Biochemist: The target is a DUF3024 domain-containing protein from Vibrio, with this sequence: MPSEIEIQRIKRRAEQLCHWRNENVSAELGKACFDIQAQQFVFYKTAFAVDSIHCQRDIEVAKLHYEPTGKQWHLFIRSNDNDINRDVEWQAHITHPMHVDALSLLSVIERDQDEYIWG

The starting minibinder is: LRYFEPPKESKAYFDRRFPELRGLFREAKRRGDERAARRYARLIEEAAEEHRESLRAVRRREAAAAQ

Modelled complex:
Amino acid sequence: MPSEIEIQRIKRRAEQLCHWRNENVSAELGKACFDIQAQQFVFYKTAFAVDSIHCQRDIEVAKLHYEPTGKQWHLFIRSNDNDINRDVEWQAHITHPMHVDALSLLSVIERDQDEYIWG
Amino acid sequence: LRYFEPPKESKAYFDRRFPELRGLFREAKRRGDERAARRYARLIEEAAEEHRESLRAVRRREAAAAQ
């Protein structure tokens, strides 16, 4: 199980990641957010549908999950190609599926060099 | 990265440009001008790609500066 200290470090880094993105990326491309559930950090973007200017949609884009057996973090990305209206299907990140240090995977989410996450 | 200044085509530019284009799109649809509506939809997509490209340029400069 990750320690409370490690969880707080991940949380602070995730907050910085979302804050940076929201300072530098137009809301048109979706505002970055995350949620914490048990052993998971779920990242999503809040976007408006084309003809729903009063309705925001939360589109889940990445998930960090702690696997206690291997004592390592797994990075998942959304596998639902162009169908953002369905419940998310998770797949492992193509090139960075796991790491013992969650901060390394947060850097992958932040940089998104292959554009698998924020789209 | 928090204090890194974005390139010329900054968030502020796109935050103004997107509502402008969406307003033009909605007006074209309201008057039934489908040709104009398709043109504005393309401009919205082009602006989104321009914004993404400006963000890629930021990442490339950060990578170069780290060397």
């Amino acid at each position: 199980m990750p320690s409370e200290i490690e969880i707080q470090r991940i949380k602070r880094r995730a907050e910085q990641l979302c804050h940076w993105r929201n300072e530098n990326v137009s809301a048109e491309l979706g505002k970055a957010c995350f949620d914490i559930q048990a052993q998971q950090f779920v990242f999503y973007k809040t976007a408006f549908a084309v003809d729903s200017i009063h309705c925001q949609r939360d589109i889940e884009v990445a998930k960090l999950h702690y696997e206690p057996t291997g004592k390592q973090w797994h990075l998942f990305i959304r596998s639902n190609d162009n169908d953002i209206n369905r419940d998310v299907e998770w797949q492992a990140h193509i090139t960075h599926p796991m790491h013992v240090d969650a901060l390394s995977l947060l850097s992958v989410i932040e940089r998104d060099q292959d554009e698998y996450i924020w789209g | 990265l928090r204090y890194f200044e974005p390139p010329k085509e900054s968030k502020a530019y796109f935050d103004r440009r997107f509502p402008e284009l969406r307003g033009l799109f909605r007006e074209a649809k309201r008057r039934g001008d489908e040709r104009a509506a398709r043109r504005y939809a393309r401009l919205i997509e082009e602006a989104a790609e321009e914004h993404r490209e400006s963000l890629r340029a930021v990442r490339r400069r950060e990578a170069a500066a780290a060397q």

The structures, and the effects inferred by comparing their interfaces, are all computational predictions rather than measurements.

What happens with His51→Val/Glu62→Gln in the binder's second helix?

Structural biologist: The pair is expected to reduce affinity, so the starting design remains the running best. His51 lies against the target's Ser26 and Leu29 and hydrogen-bonds to the Ser26 backbone, while Glu62 has no stable partner. Valine's side chain cannot make that bond, which makes it the likelier cause, but the mutations come together and the variant's placement is too uncertain to interpret.

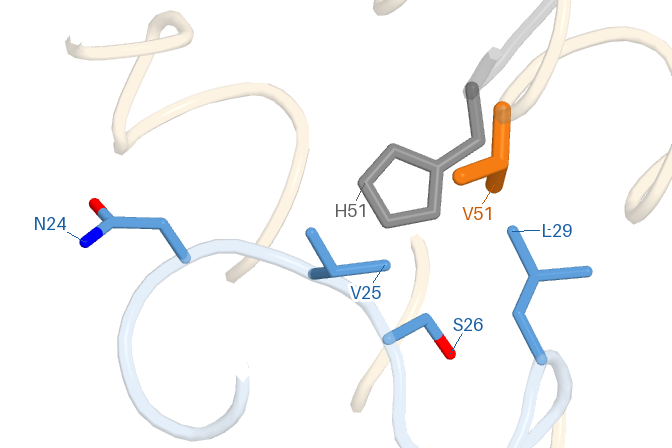
His51→Val near the target's Asn24, Val25, Ser26 and Leu29, with the old side chain gray, the new one orange and target residues blue. Only one of the repeated predictions is pictured each time, with dashes for its possible hydrogen bonds; some don't hold up in repeat predictions, and the text doesn't count them.

Biochemist: What about Pro7→Phe/Pro19→Arg in the first helix?

Structural biologist: This variant is expected to enhance affinity greatly and becomes the running best. Neither proline has a steady contact with the target. Phe7 now rests on the target's Trp20 and Asn24, a plausible home for an aromatic ring, whereas Arg19 finds no partner. Elsewhere, the binder's Lys8 gains a salt bridge to the target's Glu23, and the binder's Arg59 leaves the target's Glu115 to sit near its like-charged Arg21. Removing prolines may also steady the helix, so this comparison cannot divide the credit.

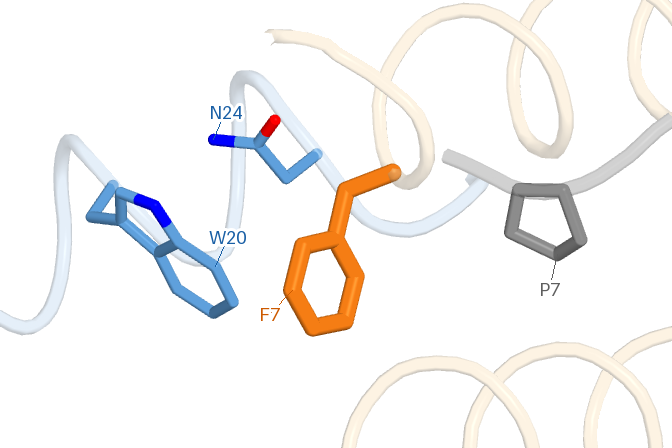
Pro7→Phe beside the target's Trp20 and Asn24, with the old binder laid onto the new pose.

Biochemist: And Arg26→Lys, further along that helix?

Structural biologist: Predicted affinity is essentially unchanged, and the running best keeps arginine. Neither side chain engages the target consistently, and both carry a positive charge. The binder's Arg22 loses a hydrogen bond to the backbone of the target's Val50, apparently at little cost.

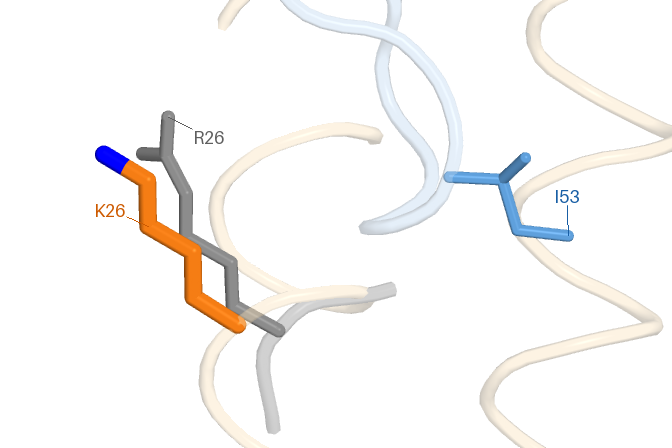
Arg26→Lys shown with the target's Ile53.

Biochemist: How does Asp15→Gly/Arg52→Tyr compare?

Structural biologist: It is expected to reduce affinity sharply and is set aside. In the running best, Asp15 on the first helix hydrogen-bonds to the target's Ser26, and Arg52 on the second leans on the target's Leu29. Glycine removes the bonding group and tends to loosen helices, while tyrosine puts a rigid ring in place of a flexible, charged chain. Either could matter, and the variant has no reliable pose to distinguish them.

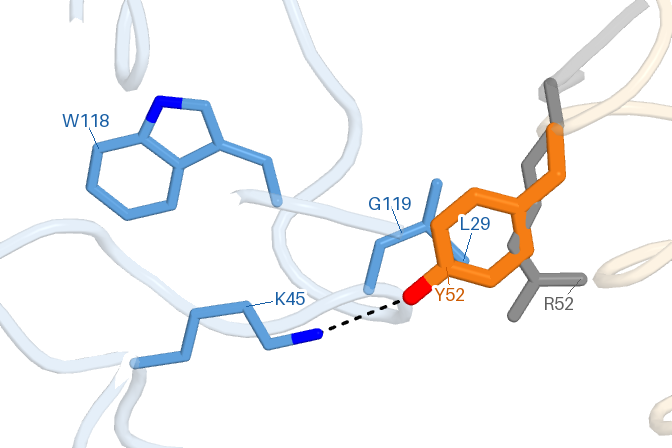
Arg52→Tyr with the target's Leu29, Lys45, Trp118 and Gly119.

Biochemist: What does Phe7→Pro do on its own?

Structural biologist: Restoring proline is expected to reduce affinity, so Phe7 stays. The packing against the target's Trp20 and Asn24 disappears, as does the salt bridge from the binder's Lys8 to the target's Glu23. Because Arg19 is still present, this isolates a contribution from phenylalanine, though it does not show that Phe7 accounts for the whole earlier gain.

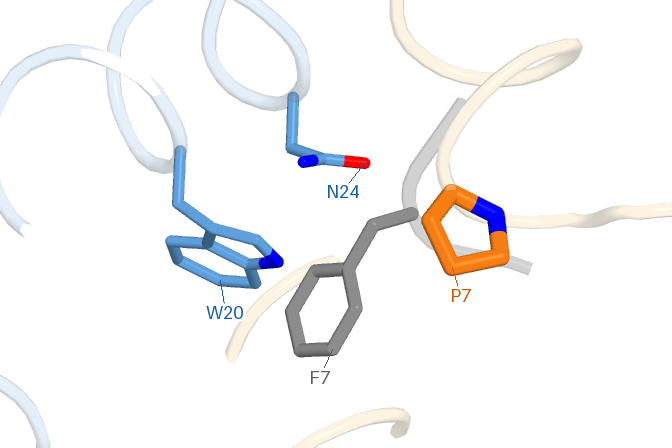
Phe7→Pro next to the target's Trp20 and Asn24.

Biochemist: And Phe7→Leu?

Structural biologist: Affinity is expected to stay about level, and the running best retains phenylalanine. Leucine covers the same target residues, Trp20 and Asn24, and the binder's Arg59 regains its salt bridge to the target's Glu115. I infer that this patch suits a sizeable hydrophobic side chain, which need not be aromatic.

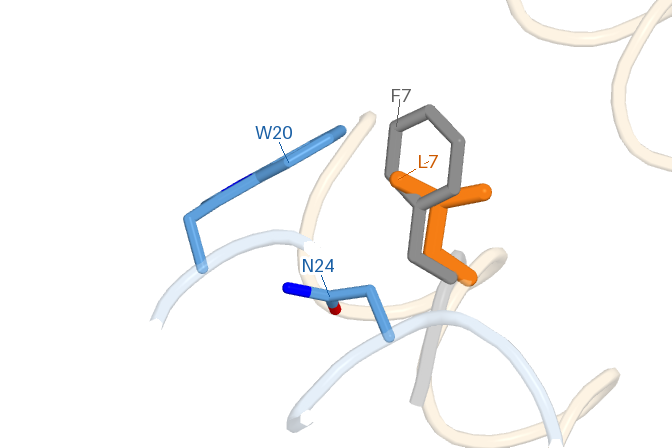
Phe7→Leu alongside the target's Trp20 and Asn24.

Biochemist: What comes of Phe25→Leu/Ile44→Trp?

Structural biologist: A large reduction in affinity is expected, and neither mutation is kept. Phe25, in the first helix, packs against Val50 and Asp51 in a target loop, a contact leucine does not maintain. On the second helix, Ile44 only grazes the target's Glu28 and Val50, whereas tryptophan settles against both. That added contact evidently does not rescue the pair. The lost phenyl ring may be responsible, or the bulky indole may fit awkwardly.

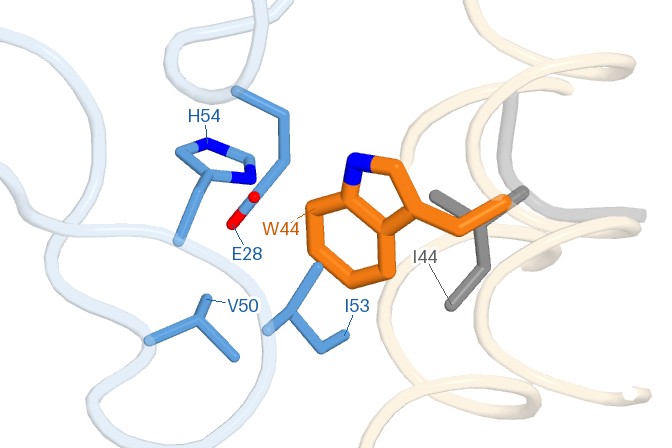
Ile44→Trp among the target's Glu28, Val50, Ile53 and His54.

Biochemist: How about Phe25→Glu/Arg52→Glu?

Structural biologist: These mutations are expected to reduce affinity substantially and are discarded. Glu25 loses the ring's contacts with the target's Val50 and Asp51, and the binder's Arg22 also lets go of Val50. Glu52 still touches the target's Leu29, but with its charge reversed. Extra negative charge probably suits this region poorly, given the target's Glu28 and Asp51, although neither mutation is isolated.

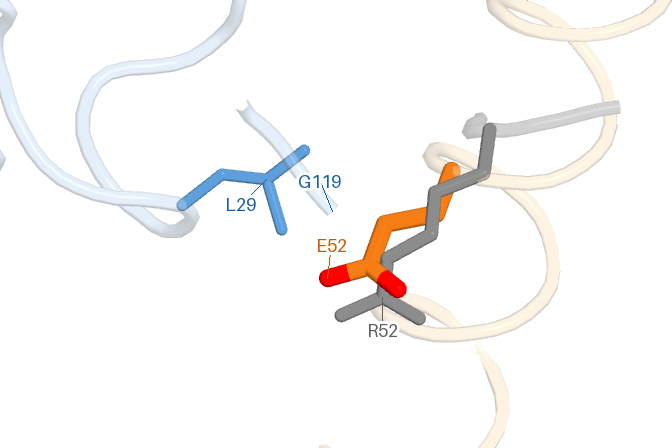
Arg52→Glu near the target's Leu29 and Gly119.

Biochemist: What is the prediction for Phe7→Asn/Lys11→Met?

Structural biologist: Affinity is expected to fall steeply, leaving the running best as it is. Asn7 loses the target's Trp20 and merely brushes Asn24, consistent with a need for hydrophobic bulk. Met11, one helical turn along, keeps lysine's packing on the target stretch from Glu23 to Ser26, but lacks a positive charge to complement Glu23. Both changes may contribute, and a restored salt bridge from the binder's Arg59 to the target's Glu115 does not compensate.

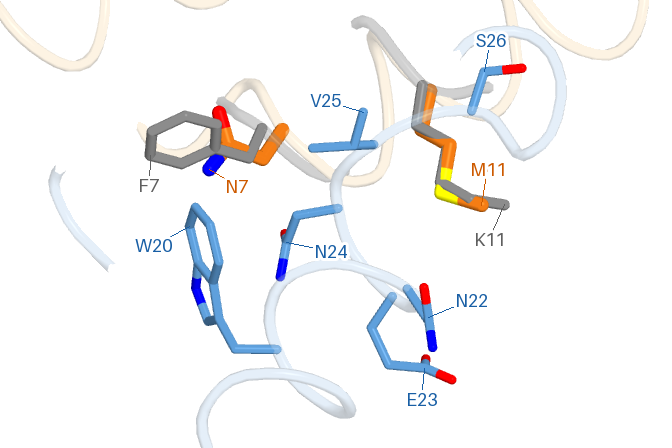
Phe7→Asn/Lys11→Met with the target's Trp20 and its stretch from Asn22 to Ser26.

Biochemist: And Asp15→Phe?

Structural biologist: This single mutation is expected to reduce affinity severely, so aspartate is retained. A phenyl ring cannot replace the hydrogen bond to the target's Ser26 and may crowd the site. The resulting complex is too uncertain to confirm crowding, but this and the earlier glycine variant both fit a preference for a small hydrogen-bond acceptor here.

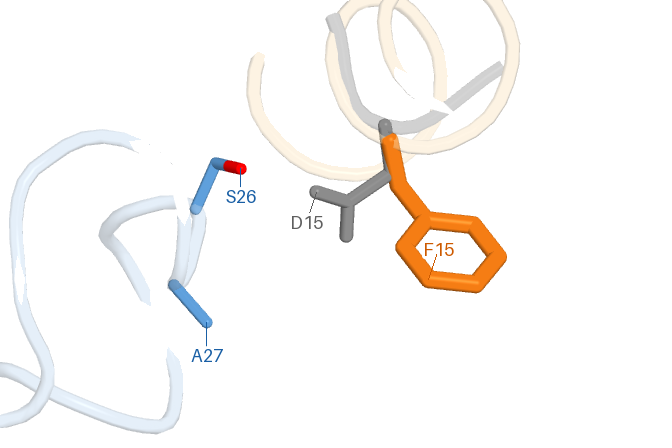
Asp15→Phe by the target's Ser26 and Ala27.

Biochemist: What does Ala48→Arg do in the second helix?

Structural biologist: It is expected to enhance affinity, and this variant takes over as the running best. Alanine scarcely reaches the target's Leu29. Arginine packs against the target's Leu29 and Val50, forms a salt bridge with Glu28 and hydrogen-bonds to the backbone of Phe48. Its long hydrocarbon stem and charged tip seem well matched to this mix of greasy and acidic surface. The first helix adjusts too: the binder's Arg22 and Phe25 give up the target's Val50, Arg22 bonds to the target's Ser52 backbone, and the binder's Phe25 and Arg26 meet the target's Ile53.

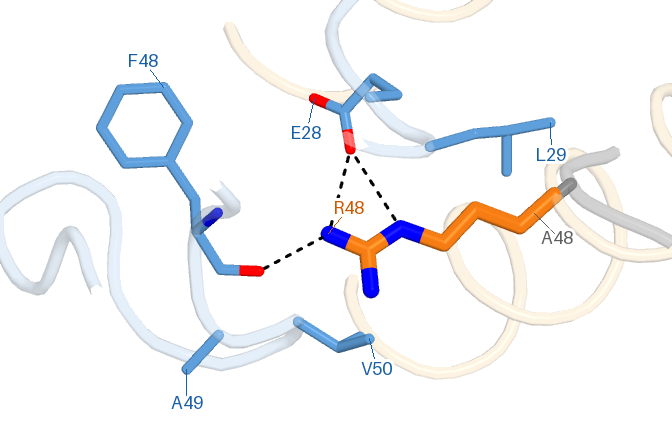
Ala48→Arg amid the target's Glu28, Leu29, Phe48, Ala49 and Val50.

Biochemist: What about Lys11→Arg?

Structural biologist: The swap is expected to reduce affinity, and lysine stays. Arginine preserves the packing on the target's Asn24, Val25 and Ser26, and trades packing on Glu23 for a hydrogen bond to its backbone. The binder's Arg48 and Arg59 even add contacts, with the target's Glu28 and Glu115 respectively. These contacts do not explain the decline, though lysine's slimmer tip may simply fit better.

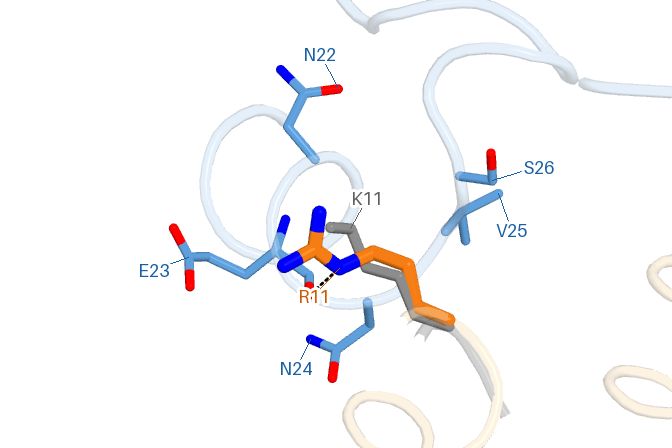
Lys11→Arg along the target's stretch from Asn22 to Ser26.

Biochemist: And Pro6→Asn, in the loop before the first helix?

Structural biologist: An enhancement in affinity is expected, so Asn6 joins the running best. Neither residue has a lasting contact with the target, leaving no direct explanation. The binder's Arg59 no longer sits close to the target's Arg21, which may ease repulsion. Asparagine also often caps the start of a helix, but that is conjecture here.

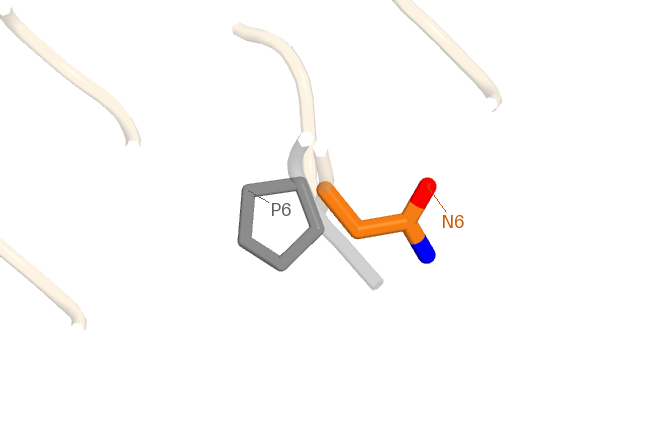
Pro6→Asn, with no target residue close enough to be drawn.

Biochemist: How does Lys8→Val/Arg52→Pro fare?

Structural biologist: It is expected to reduce affinity markedly and is not carried forward. Valine cannot form Lys8's salt bridge with the target's Glu23. Arg52, in the running best, both packs on the target's Leu29 and hydrogen-bonds to the Gly119 backbone, and proline removes that side chain while probably distorting the second helix. With no dependable placement for the variant, these remain possible causes only.

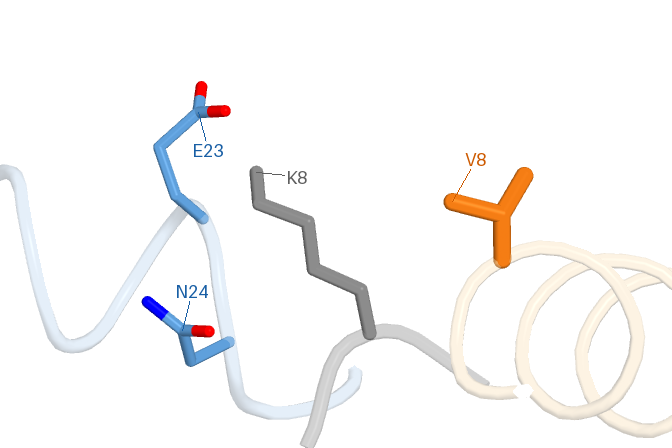
Lys8→Val near the target's Glu23 and Asn24, with the variant laid onto the earlier design's pose.

Biochemist: What happens with Phe7→Gln/Leu55→Thr?

Structural biologist: Here affinity is expected to drop considerably, so the running best stands. Gln7 touches the target's Asn24 and hydrogen-bonds to its backbone, but loses Trp20. On the second helix, Leu55 packs against the target's Val25, and the shorter threonine does not. Two hydrophobic contacts vanish together, and the new hydrogen bond appears insufficient to offset them.

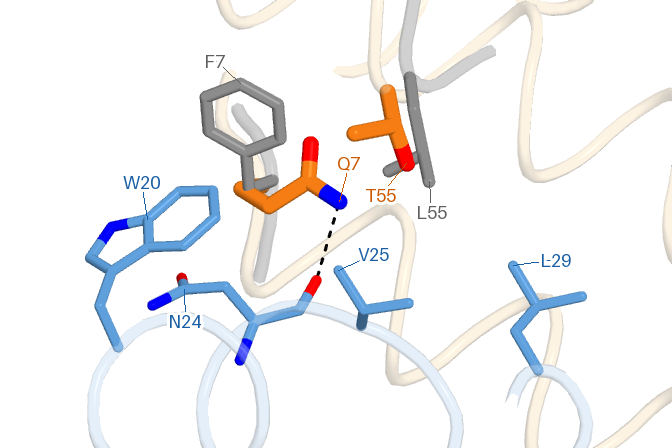
Phe7→Gln/Leu55→Thr with the target's Trp20, Asn24, Val25 and Leu29.

Biochemist: And Phe18→Leu/Arg59→Lys?

Structural biologist: That combination is expected to reduce affinity heavily, and both mutations are dropped. Phe18, in the first helix, lies across the target's Ser26 and Glu28, while Arg59, in the second, makes only glancing contact with the target's Arg111. Losing the broad ring seems the likelier cause, since lysine conserves the charge, but the pair is not separated and its modelled arrangement is unreliable.

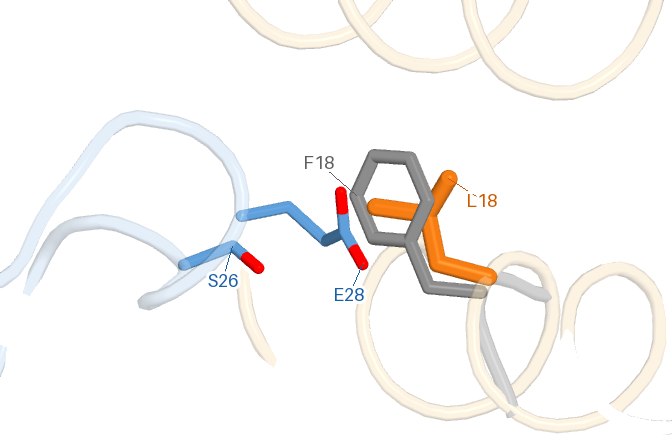
Phe18→Leu beside the target's Ser26 and Glu28, with the variant laid onto the earlier design's pose.

Biochemist: Which design is best overall?

Structural biologist: The one carrying Pro6→Asn/Pro7→Phe/Pro19→Arg/Ala48→Arg, which has a confidently modelled interface and is expected to enhance affinity greatly over the start. Its sequence is: LRYFENFKESKAYFDRRFRELRGLFREAKRRGDERAARRYARLIEEAREEHRESLRAVRRREAAAAQ

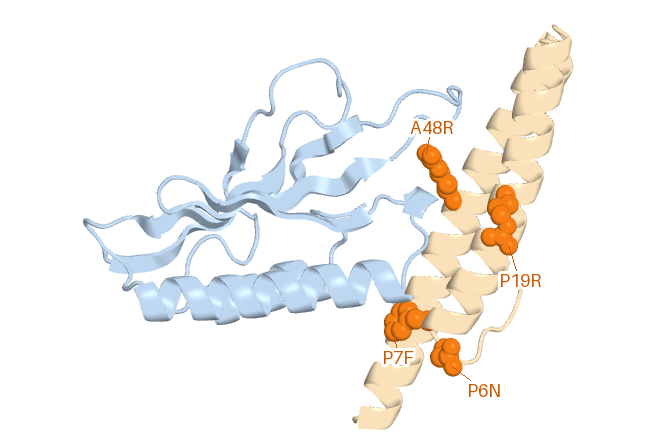
The whole final complex, with the target pale blue, the binder pale orange and the side chains that differ from the start as orange spheres.

Biochemist: So what does this target want from a binder?

Structural biologist: The predictions favor two helices gripping the target from Trp20 to Leu29, along with its loop from Phe48 to Ile53. Single mutations support a large hydrophobe at binder position 7 against the target's Trp20, lysine at 11, aspartate at 15 for the target's Ser26, and arginine at 48 to reach the target's Glu28 and neighboring loop. Asparagine is preferred to proline at 6, for unclear reasons.

Paired mutations argue more tentatively for keeping the binder's Phe18, Phe25 and Leu55 for packing, His51 and Arg52 for backbone hydrogen bonds, and Lys8 opposite the target's Glu23. The binder's Arg22 and Arg56, never mutated, supply salt bridges to the target's Glu28 and Glu115. The predictions disfavor shrinking the hydrophobic anchors or making them polar, putting a bulky ring at 15, adding negative charge near the acidic loop, and placing proline or glycine at helical contact positions.